# A nanobody against a HEAT repeat protein

The target is a HEAT repeat domain-containing protein from Aquificota.

Target sequence: MDFDDKLILGLKNPITQTRMFVIELIGRRRVEKAVEHLCQLARDSEDTYELVTIFNALHAIGAQGALECMKELADRKNNHILKKHIEQLLG

Starting nanobody, numbered sequentially along its chain: QVQLVESGGGLVRPGGSLRLSCAASGSNFDVLVMGWYRQAPGKQRELVARILIDGFTYYADSVKGRFTISRDNAKNAVYLQMNSLKPEDTAVYYCNAFVLDDDFSIYWGQGTQVTVSS

The two are predicted to dock like this:
């Protein structure tokens, strides 16, 4: 199991601070294979800070699937903070 | 279980340099993701630099080009070379270890004060 696979496994950790560290590492390393895993975590999360952190990582990765995921979830979450954040990231 | 001990902090004039050290003990150092964070009075703790076990590094934008993180596995140590220091670099600097294995544990040192002042 390579380093990026271990990062992706960490997205399932029950401790929020741990997931936040993992999400940030994924974004900084631009781990494209993590995009769908980040999107699924975002779909399941109602934590605004976690969602902002996920969107920062998706933006840093910059792949087409990551951008489409951000736009879809911004609409579905109905979260003013998240919508404003994604507008600033994409603006 | 990981224990982290920072050293190398102090008072330095603007434009000066300091080298922070962090001695790690008590666990398999080869699985650690190591980093430096800092916290200025009245501000939130922020990432400064991180180094992964495969050698990948990254930095906060505010320190990029001035600070260098490195590790020495033979000494179980991580370093932060800080050059061209500015007053805004004044903070308590914390060593951080993240175990990227089944337990995903996070460890913090007690911190070392860095003060950049005329």
């Amino acid at each position: 199991m390579d380093f990026d696979d271990k990062l992706i496994l960490g997205l399932k950790n029950p401790i929020t601070q741990t997931r936040m560290f993992v999400i940030e590492l994924i974004g900084r390393r631009r781990v494209e294979k993590a995009v769908e895993h980040l999107c699924q975590l975002a779909r399941d999360s109602e934590d605004t800070y976690e969602l902002v952190t996920i969107f920062n990582a998706l933006h840093a990765i910059g792949a087409q699937g990551a951008l489409e995921c951000m736009k879809e979830l911004a609409d579905r979450k109905n979260n003013h903070i998240l919508k404003k954040h994604i507008e600033q990231l994409l603006g | 279980q990981v224990q982290l001990v920072e050293s190398g902090g102090g008072l330095v004039r603007p434009g000066g340099s300091l080298r922070l050290s962090c001695a790690a003990s008590g666990s398999n150092f080869d699985v650690l993701v190591m980093g430096w964070y800092r916290q200025a009075p009245g501000k939130q703790r922020e990432l400064v630099a991180r180094i992964l076990i495969d050698g990948f590094t990254y930095y906060a934008d505010s320190v990029k080009g001035r600070f260098t993180i490195s590790r020495d596995n033979a000494k179980n140590a991580v370093y932060l070379q800080m050059n061209s220091l500015k007053p805004e670099d004044t903070a308590v600097y914390y060593c951080n270890a993240f175990v990227l294995d089944d337990d995903f544990s996070i460890y913090w040192g007690q911190g070392t004060q860095v003060t950049v002042s005329s």

All structures and binding outcomes described here come from computational prediction, not from measurement.

## Around target R28 and F21

Step 1, F56G, is predicted to diminish binding sharply relative to the starting design. The binder's F56, in CDR2, lies against target R28 and R29, whose long side chains offer a good surface for an aromatic ring. Glycine removes that cover and loosens the backbone, and the model no longer places the binder reliably.

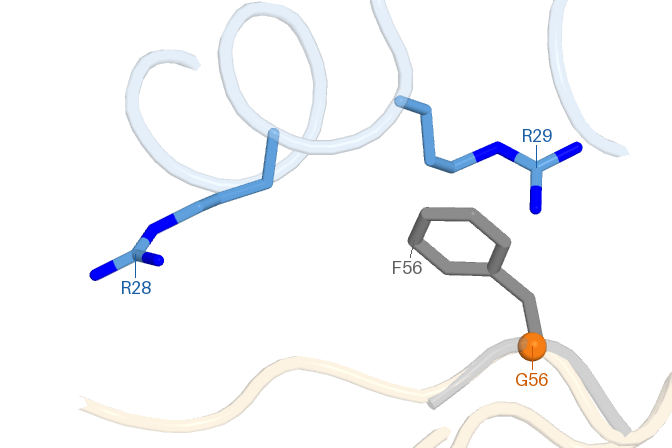
F56G near target R28 and R29, overlaid on the earlier pose, with the old side chain gray, the new residue orange and target residues blue. Throughout, dashed lines are the polar contacts of just the one model drawn; some don't hold up in repeat predictions, and the text doesn't count them.

In step 2, N96S underperforms badly in silico. The binder's N96, at the base of CDR3, touches target F21. Serine is shorter and may fall short of the ring, though the variant yields no dependable pose in which to check. The starting design remains the incumbent.

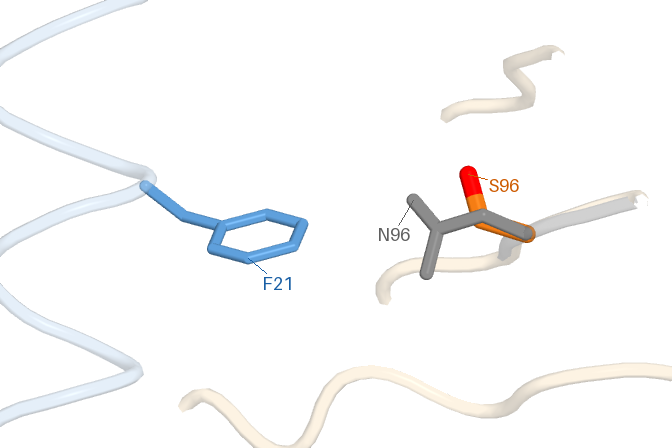
N96S beside target F21, overlaid on the earlier pose.

Step 3 makes N96Y, which is computed to be favorable and becomes the incumbent. Tyrosine still meets target F21, plausibly with a broader, better matched surface. The pose also shifts: binder V33 leaves target F3 and L25 for F21, while binder Y37 loses F21. Binder L32 picks up target L25, and binder L52 reaches target E24.

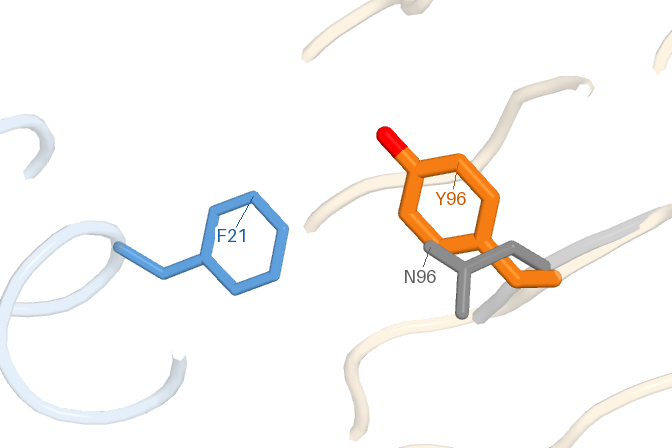
N96Y beside target F21, with the old binder overlaid on the new pose.

The combination in step 4, R50S + D54V + Y96E, is predicted to destabilize the complex severely and is dropped. It removes the CDR2 salt bridges from binder R50 to target E24 and from binder D54 to target R28. It also puts a carboxylate where tyrosine meets target F21. No reliable pose emerges, and any of these mutations could be responsible.

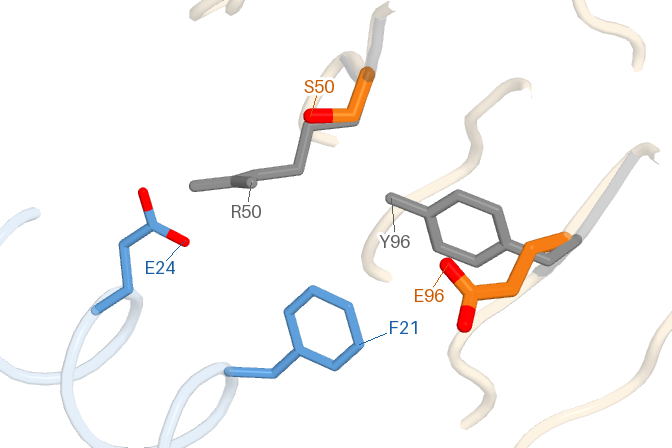
R50S and Y96E near target E24 and F21, overlaid on the earlier pose.

## CDR1, CDR2 and the surface around target L25

V33I, in step 5, is predicted to boost binding and is carried forward. Valine at this CDR1 position touches only target F21, whereas isoleucine also reaches L25. Binder F98 gains contact with target V22 as well. The extra carbon appears to fill space along the hydrophobic face of this target helix.

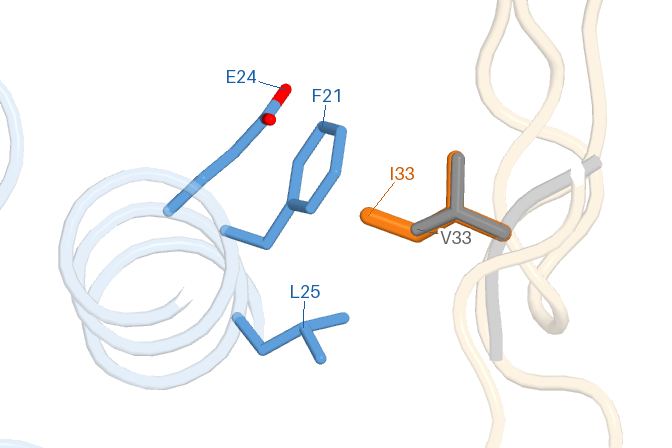
V33I among target F21, E24 and L25.

With L52F + Y58D, step 6 outperforms the incumbent in silico and replaces it. In CDR2, binder L52 contacts target E24, L25 and R28, and phenylalanine keeps the latter two. Binder Y58 packs against target E24 and hydrogen bonds to it, while aspartate makes no lasting contact. The new ring may fit well enough to outweigh that loss, but neither mutation is tested alone.

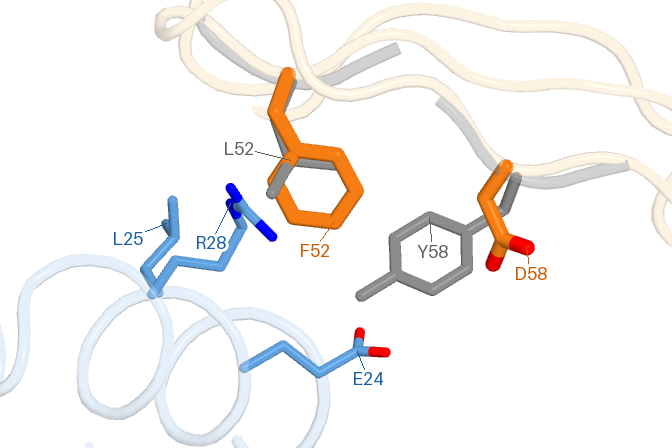
L52F and Y58D near target E24, L25 and R28.

Step 7, L32V + F98S, is computed to be strongly unfavorable, and the incumbent stands. Binder L32 covers target F3 and L25, and binder F98, in CDR3, spans target T18, F21, V22 and L25. Both replacements are smaller, and serine is polar too. The loss of nonpolar surface probably explains why the model cannot settle on a complex.

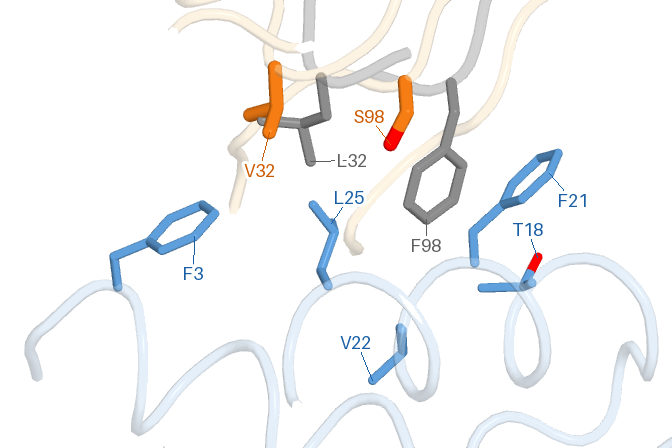
L32V and F98S with target F3, T18, F21, V22 and L25.

In step 8, L32V + I106Y also underperforms by a wide margin in silico and is discarded. Valine retains target F3 but misses L25. In CDR3, tyrosine at 106 keeps target F21, gives up Q17 and hydrogen bonds to T18. Binder R50 and F52 now touch target F21 and binder D30 touches target F3, but the R50 salt bridge to target E24 disappears. So do the contacts of binder F52 with target L25 and binder Y96 with target F21. The new contacts seem a poor exchange for the old.

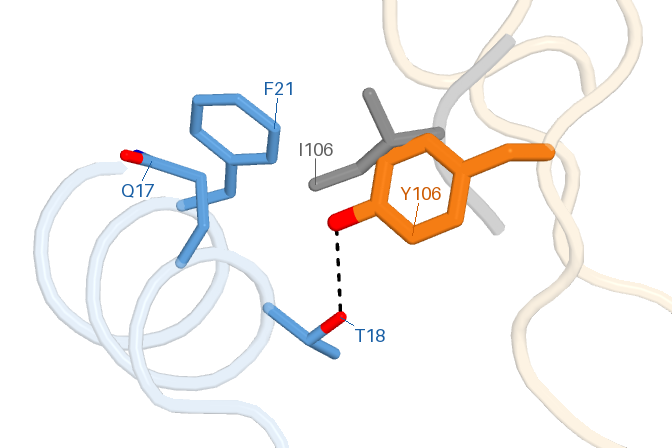
I106Y beside target Q17, T18 and F21.

Step 9 revisits F56G, this time with no appreciable change in predicted binding, and the incumbent is retained. Binder F56 now rests on target R28 alone, which glycine merely grazes. The contrast with step 1 suggests that a residue's value depends on its setting. The pose has moved since then, and binder F52 also covers target R28.

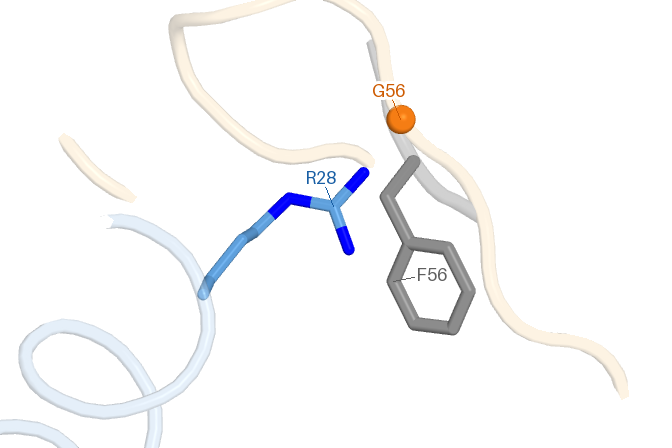
F56G beside target R28.

F52Y + I106V, in step 10, is predicted to diminish binding greatly and is set aside. Tyrosine at binder position 52 keeps target L25 and R28, while valine at 106 keeps target F21 but loses Q17. The added hydroxyl may be poorly accommodated, but these small contact changes do not explain so large a drop.

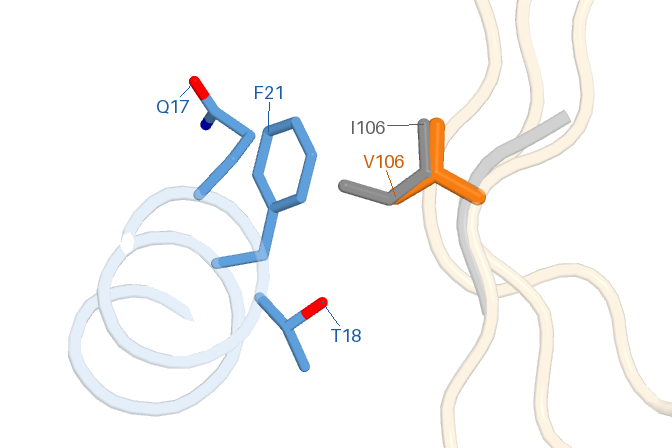
I106V near target Q17, T18 and F21.

## Along CDR3

Step 11 combines F98Y + D103H + I106T and is predicted to destabilize the complex markedly, so the incumbent holds. The variant cannot be placed with confidence. Binder D103 only brushes target N13, and binder I106 lies on target Q17 and F21. Binder F98 sits on the largely nonpolar patch around target V22, where a hydroxyl could be costly to bury, although that effect is not isolated.

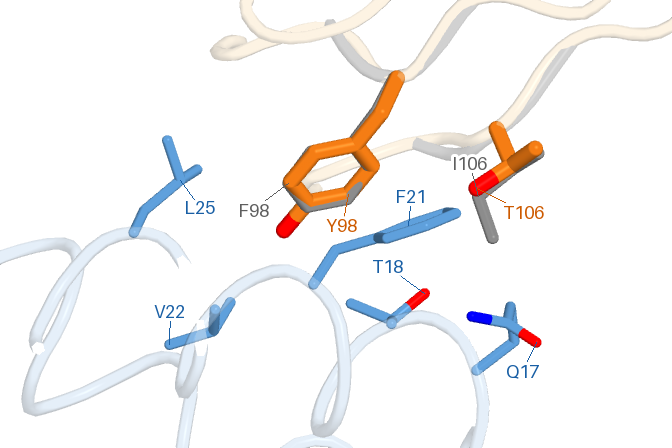
F98Y and I106T with target Q17, T18, F21, V22 and L25, overlaid on the earlier pose.

D101G, in step 12, is computed to be neutral and is not adopted. Neither aspartate nor glycine at this binder position makes persistent contact with the target, so there is apparently little to gain or lose.

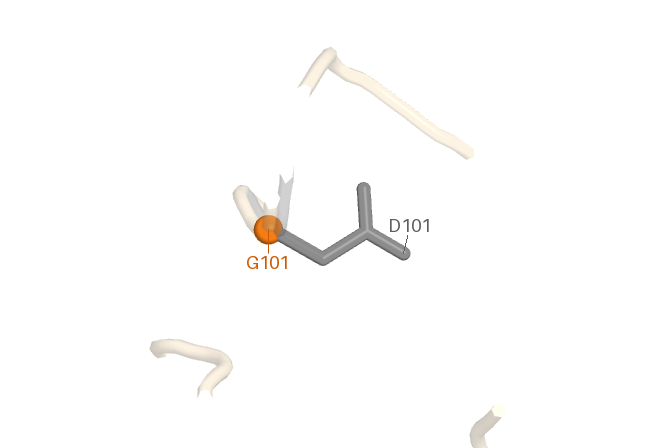
D101G, with no target residue near enough to be drawn.

In step 13, F52M + F98N is computed to be highly unfavorable and is dropped, with no trustworthy pose. Flexible methionine replaces the binder ring on target L25 and R28. Polar asparagine replaces the one on target T18, F21, V22 and L25. Every replacement of F98 so far accompanies a steep predicted loss, but always alongside other mutations.

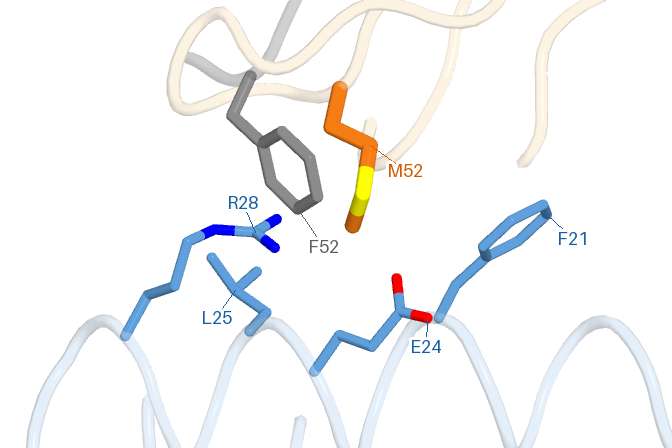
F52M near target F21, E24, L25 and R28.

Step 14, F56Y + L100M + I106T, performs on a par with the incumbent in silico and does not replace it. Tyrosine at 56 keeps target R28, and methionine at 100 adds target K6 to leucine's contact with F3. Threonine at 106 loses target Q17 and scarcely reaches F21. Elsewhere, binder I33 meets target L25 and binder F104 meets target T18. Gains and losses may cancel here, or position 106 may tolerate a smaller residue, which would point toward F52Y as the cause in step 10.

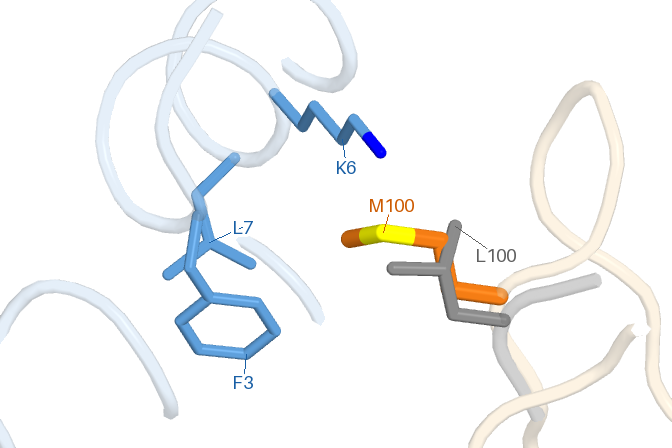
L100M beside target F3, K6 and L7.

## Target E24, F21 and the helix from K6 to G10

R50E, in step 15, is predicted to diminish binding steeply and is not kept. The mutation puts a like charge in place of the partner of target E24. The glutamate pairs with target R28 instead, and the pose shifts. Binder L32 and F52 lose target L25, binder I33 moves from target F21 to F3 and L25, and binder Y37 regains target F21. The new salt bridge apparently cannot make up for the old one and the packing around it.

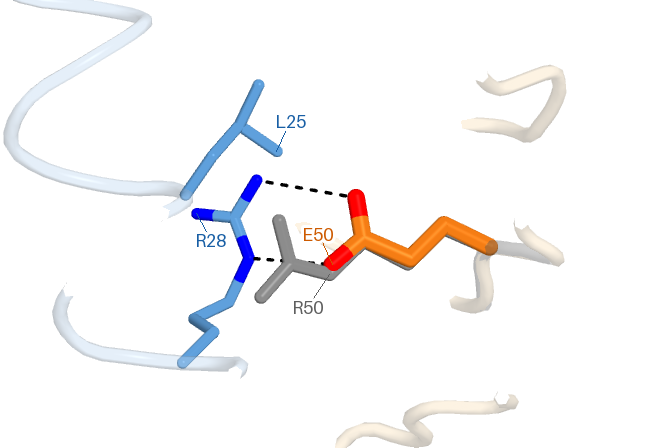
R50E near target L25 and R28, with the old binder overlaid on the new pose.

Step 16, F104G, heavily underperforms the incumbent in silico and is discarded. Binder F104, in CDR3, nestles among target K6, L7, G10 and V22. Because target G10 has no side chain, it probably leaves a hollow that the ring fills. With glycine on the binder too, the model finds no convincing pose.

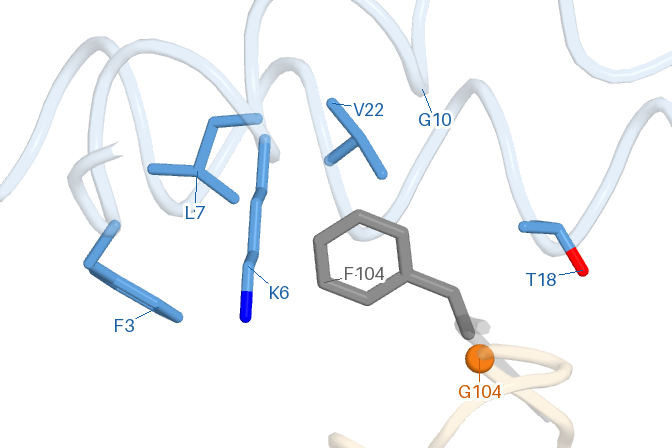
F104G among target F3, K6, L7, G10, T18 and V22, overlaid on the earlier pose.

In step 17, N28D + F56G + Y96F is predicted to stabilize the complex and becomes the incumbent. Binder position 28, in CDR1, stays clear of the target, and glycine at 56 again only skims target R28. Phenylalanine at 96 keeps the contact with target F21, so the tyrosine hydroxyl looks dispensable. Removing it may suit this nonpolar site, but the contacts alone do not reveal which mutation brings the gain.

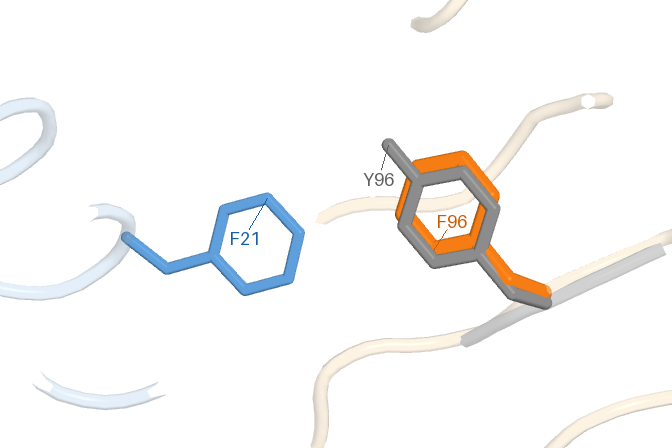
Y96F beside target F21.

R50D + F104D, in step 18, is computed to be very unfavorable, and the incumbent stays. One aspartate replaces the positive partner of target E24. The other brings a charge to the site formed by target K6, L7, G10 and V22. The complex is no longer reliably predicted, in keeping with the single mutations at both positions.

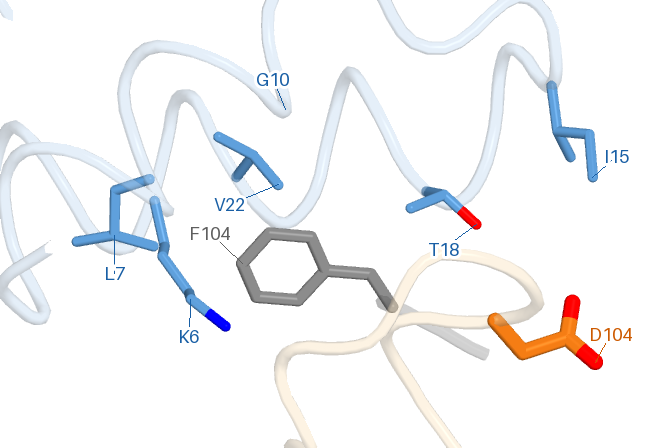
F104D among target K6, L7, G10, I15, T18 and V22.

Step 19, F52H + D103F, is predicted to diminish binding substantially and is not adopted. Histidine keeps target R28 but loses L25, perhaps because its ring is smaller and more polar. Phenylalanine at 103 gives up the faint contact with target N13 and finds no other. Binder F104 trades target G10 for F3, and target T18 passes from binder F98 to I106, suggesting that CDR3 is seated differently.

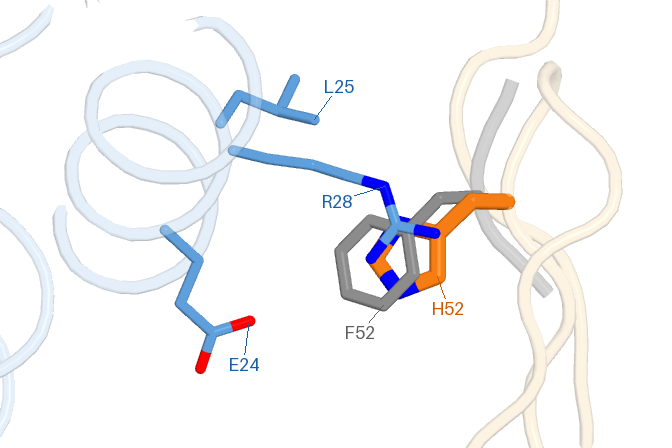
F52H near target E24, L25 and R28.

## What the target asks of a binder

The best design comes from step 17. It carries N28D + V33I + L52F + F56G + Y58D + N96F, far outperforms the start in silico and has a confidently predicted interface.

Final sequence: QVQLVESGGGLVRPGGSLRLSCAASGSDFDVLIMGWYRQAPGKQRELVARIFIDGGTDYADSVKGRFTISRDNAKNAVYLQMNSLKPEDTAVYYCFAFVLDDDFSIYWGQGTQVTVSS

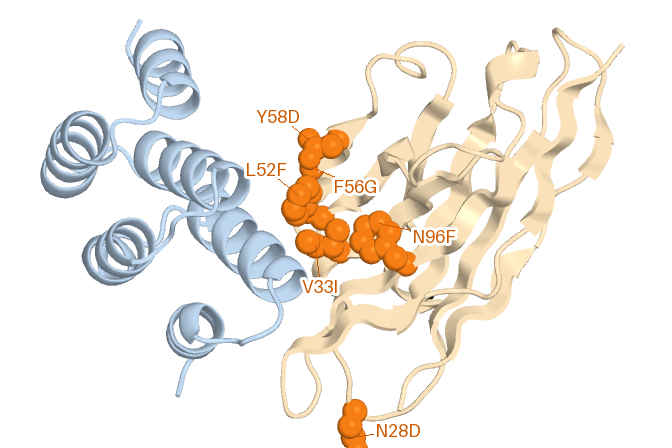
The final complex, with the target pale blue, the binder pale orange and side chains that differ from the start as orange spheres.

The predictions favor broad hydrophobic cover of target F21, V22 and L25. On the binder, that means an aromatic ring at 96, isoleucine at 33 and phenylalanine at 98, with I106 at the edge. Binder F104 fills the site beside target G10, and binder L32 and L100 cover target F3. Phenylalanine at 52 spans target L25 and R28.

Complementary charges flank this core: binder R50 pairs with target E24, and binder D54 with target R28. The evidence for R50 is firmer, since it is mutated alone. Binder position 101 appears permissive, as does 56 once the neighboring packing is in place.

The clearest things to avoid, according to the predictions, are an acid at binder position 50, serine at 96 and loss of the ring at 104. Designs that shorten L32 or replace F52 or F98 also fare poorly in silico, although those mutations appear only in combinations.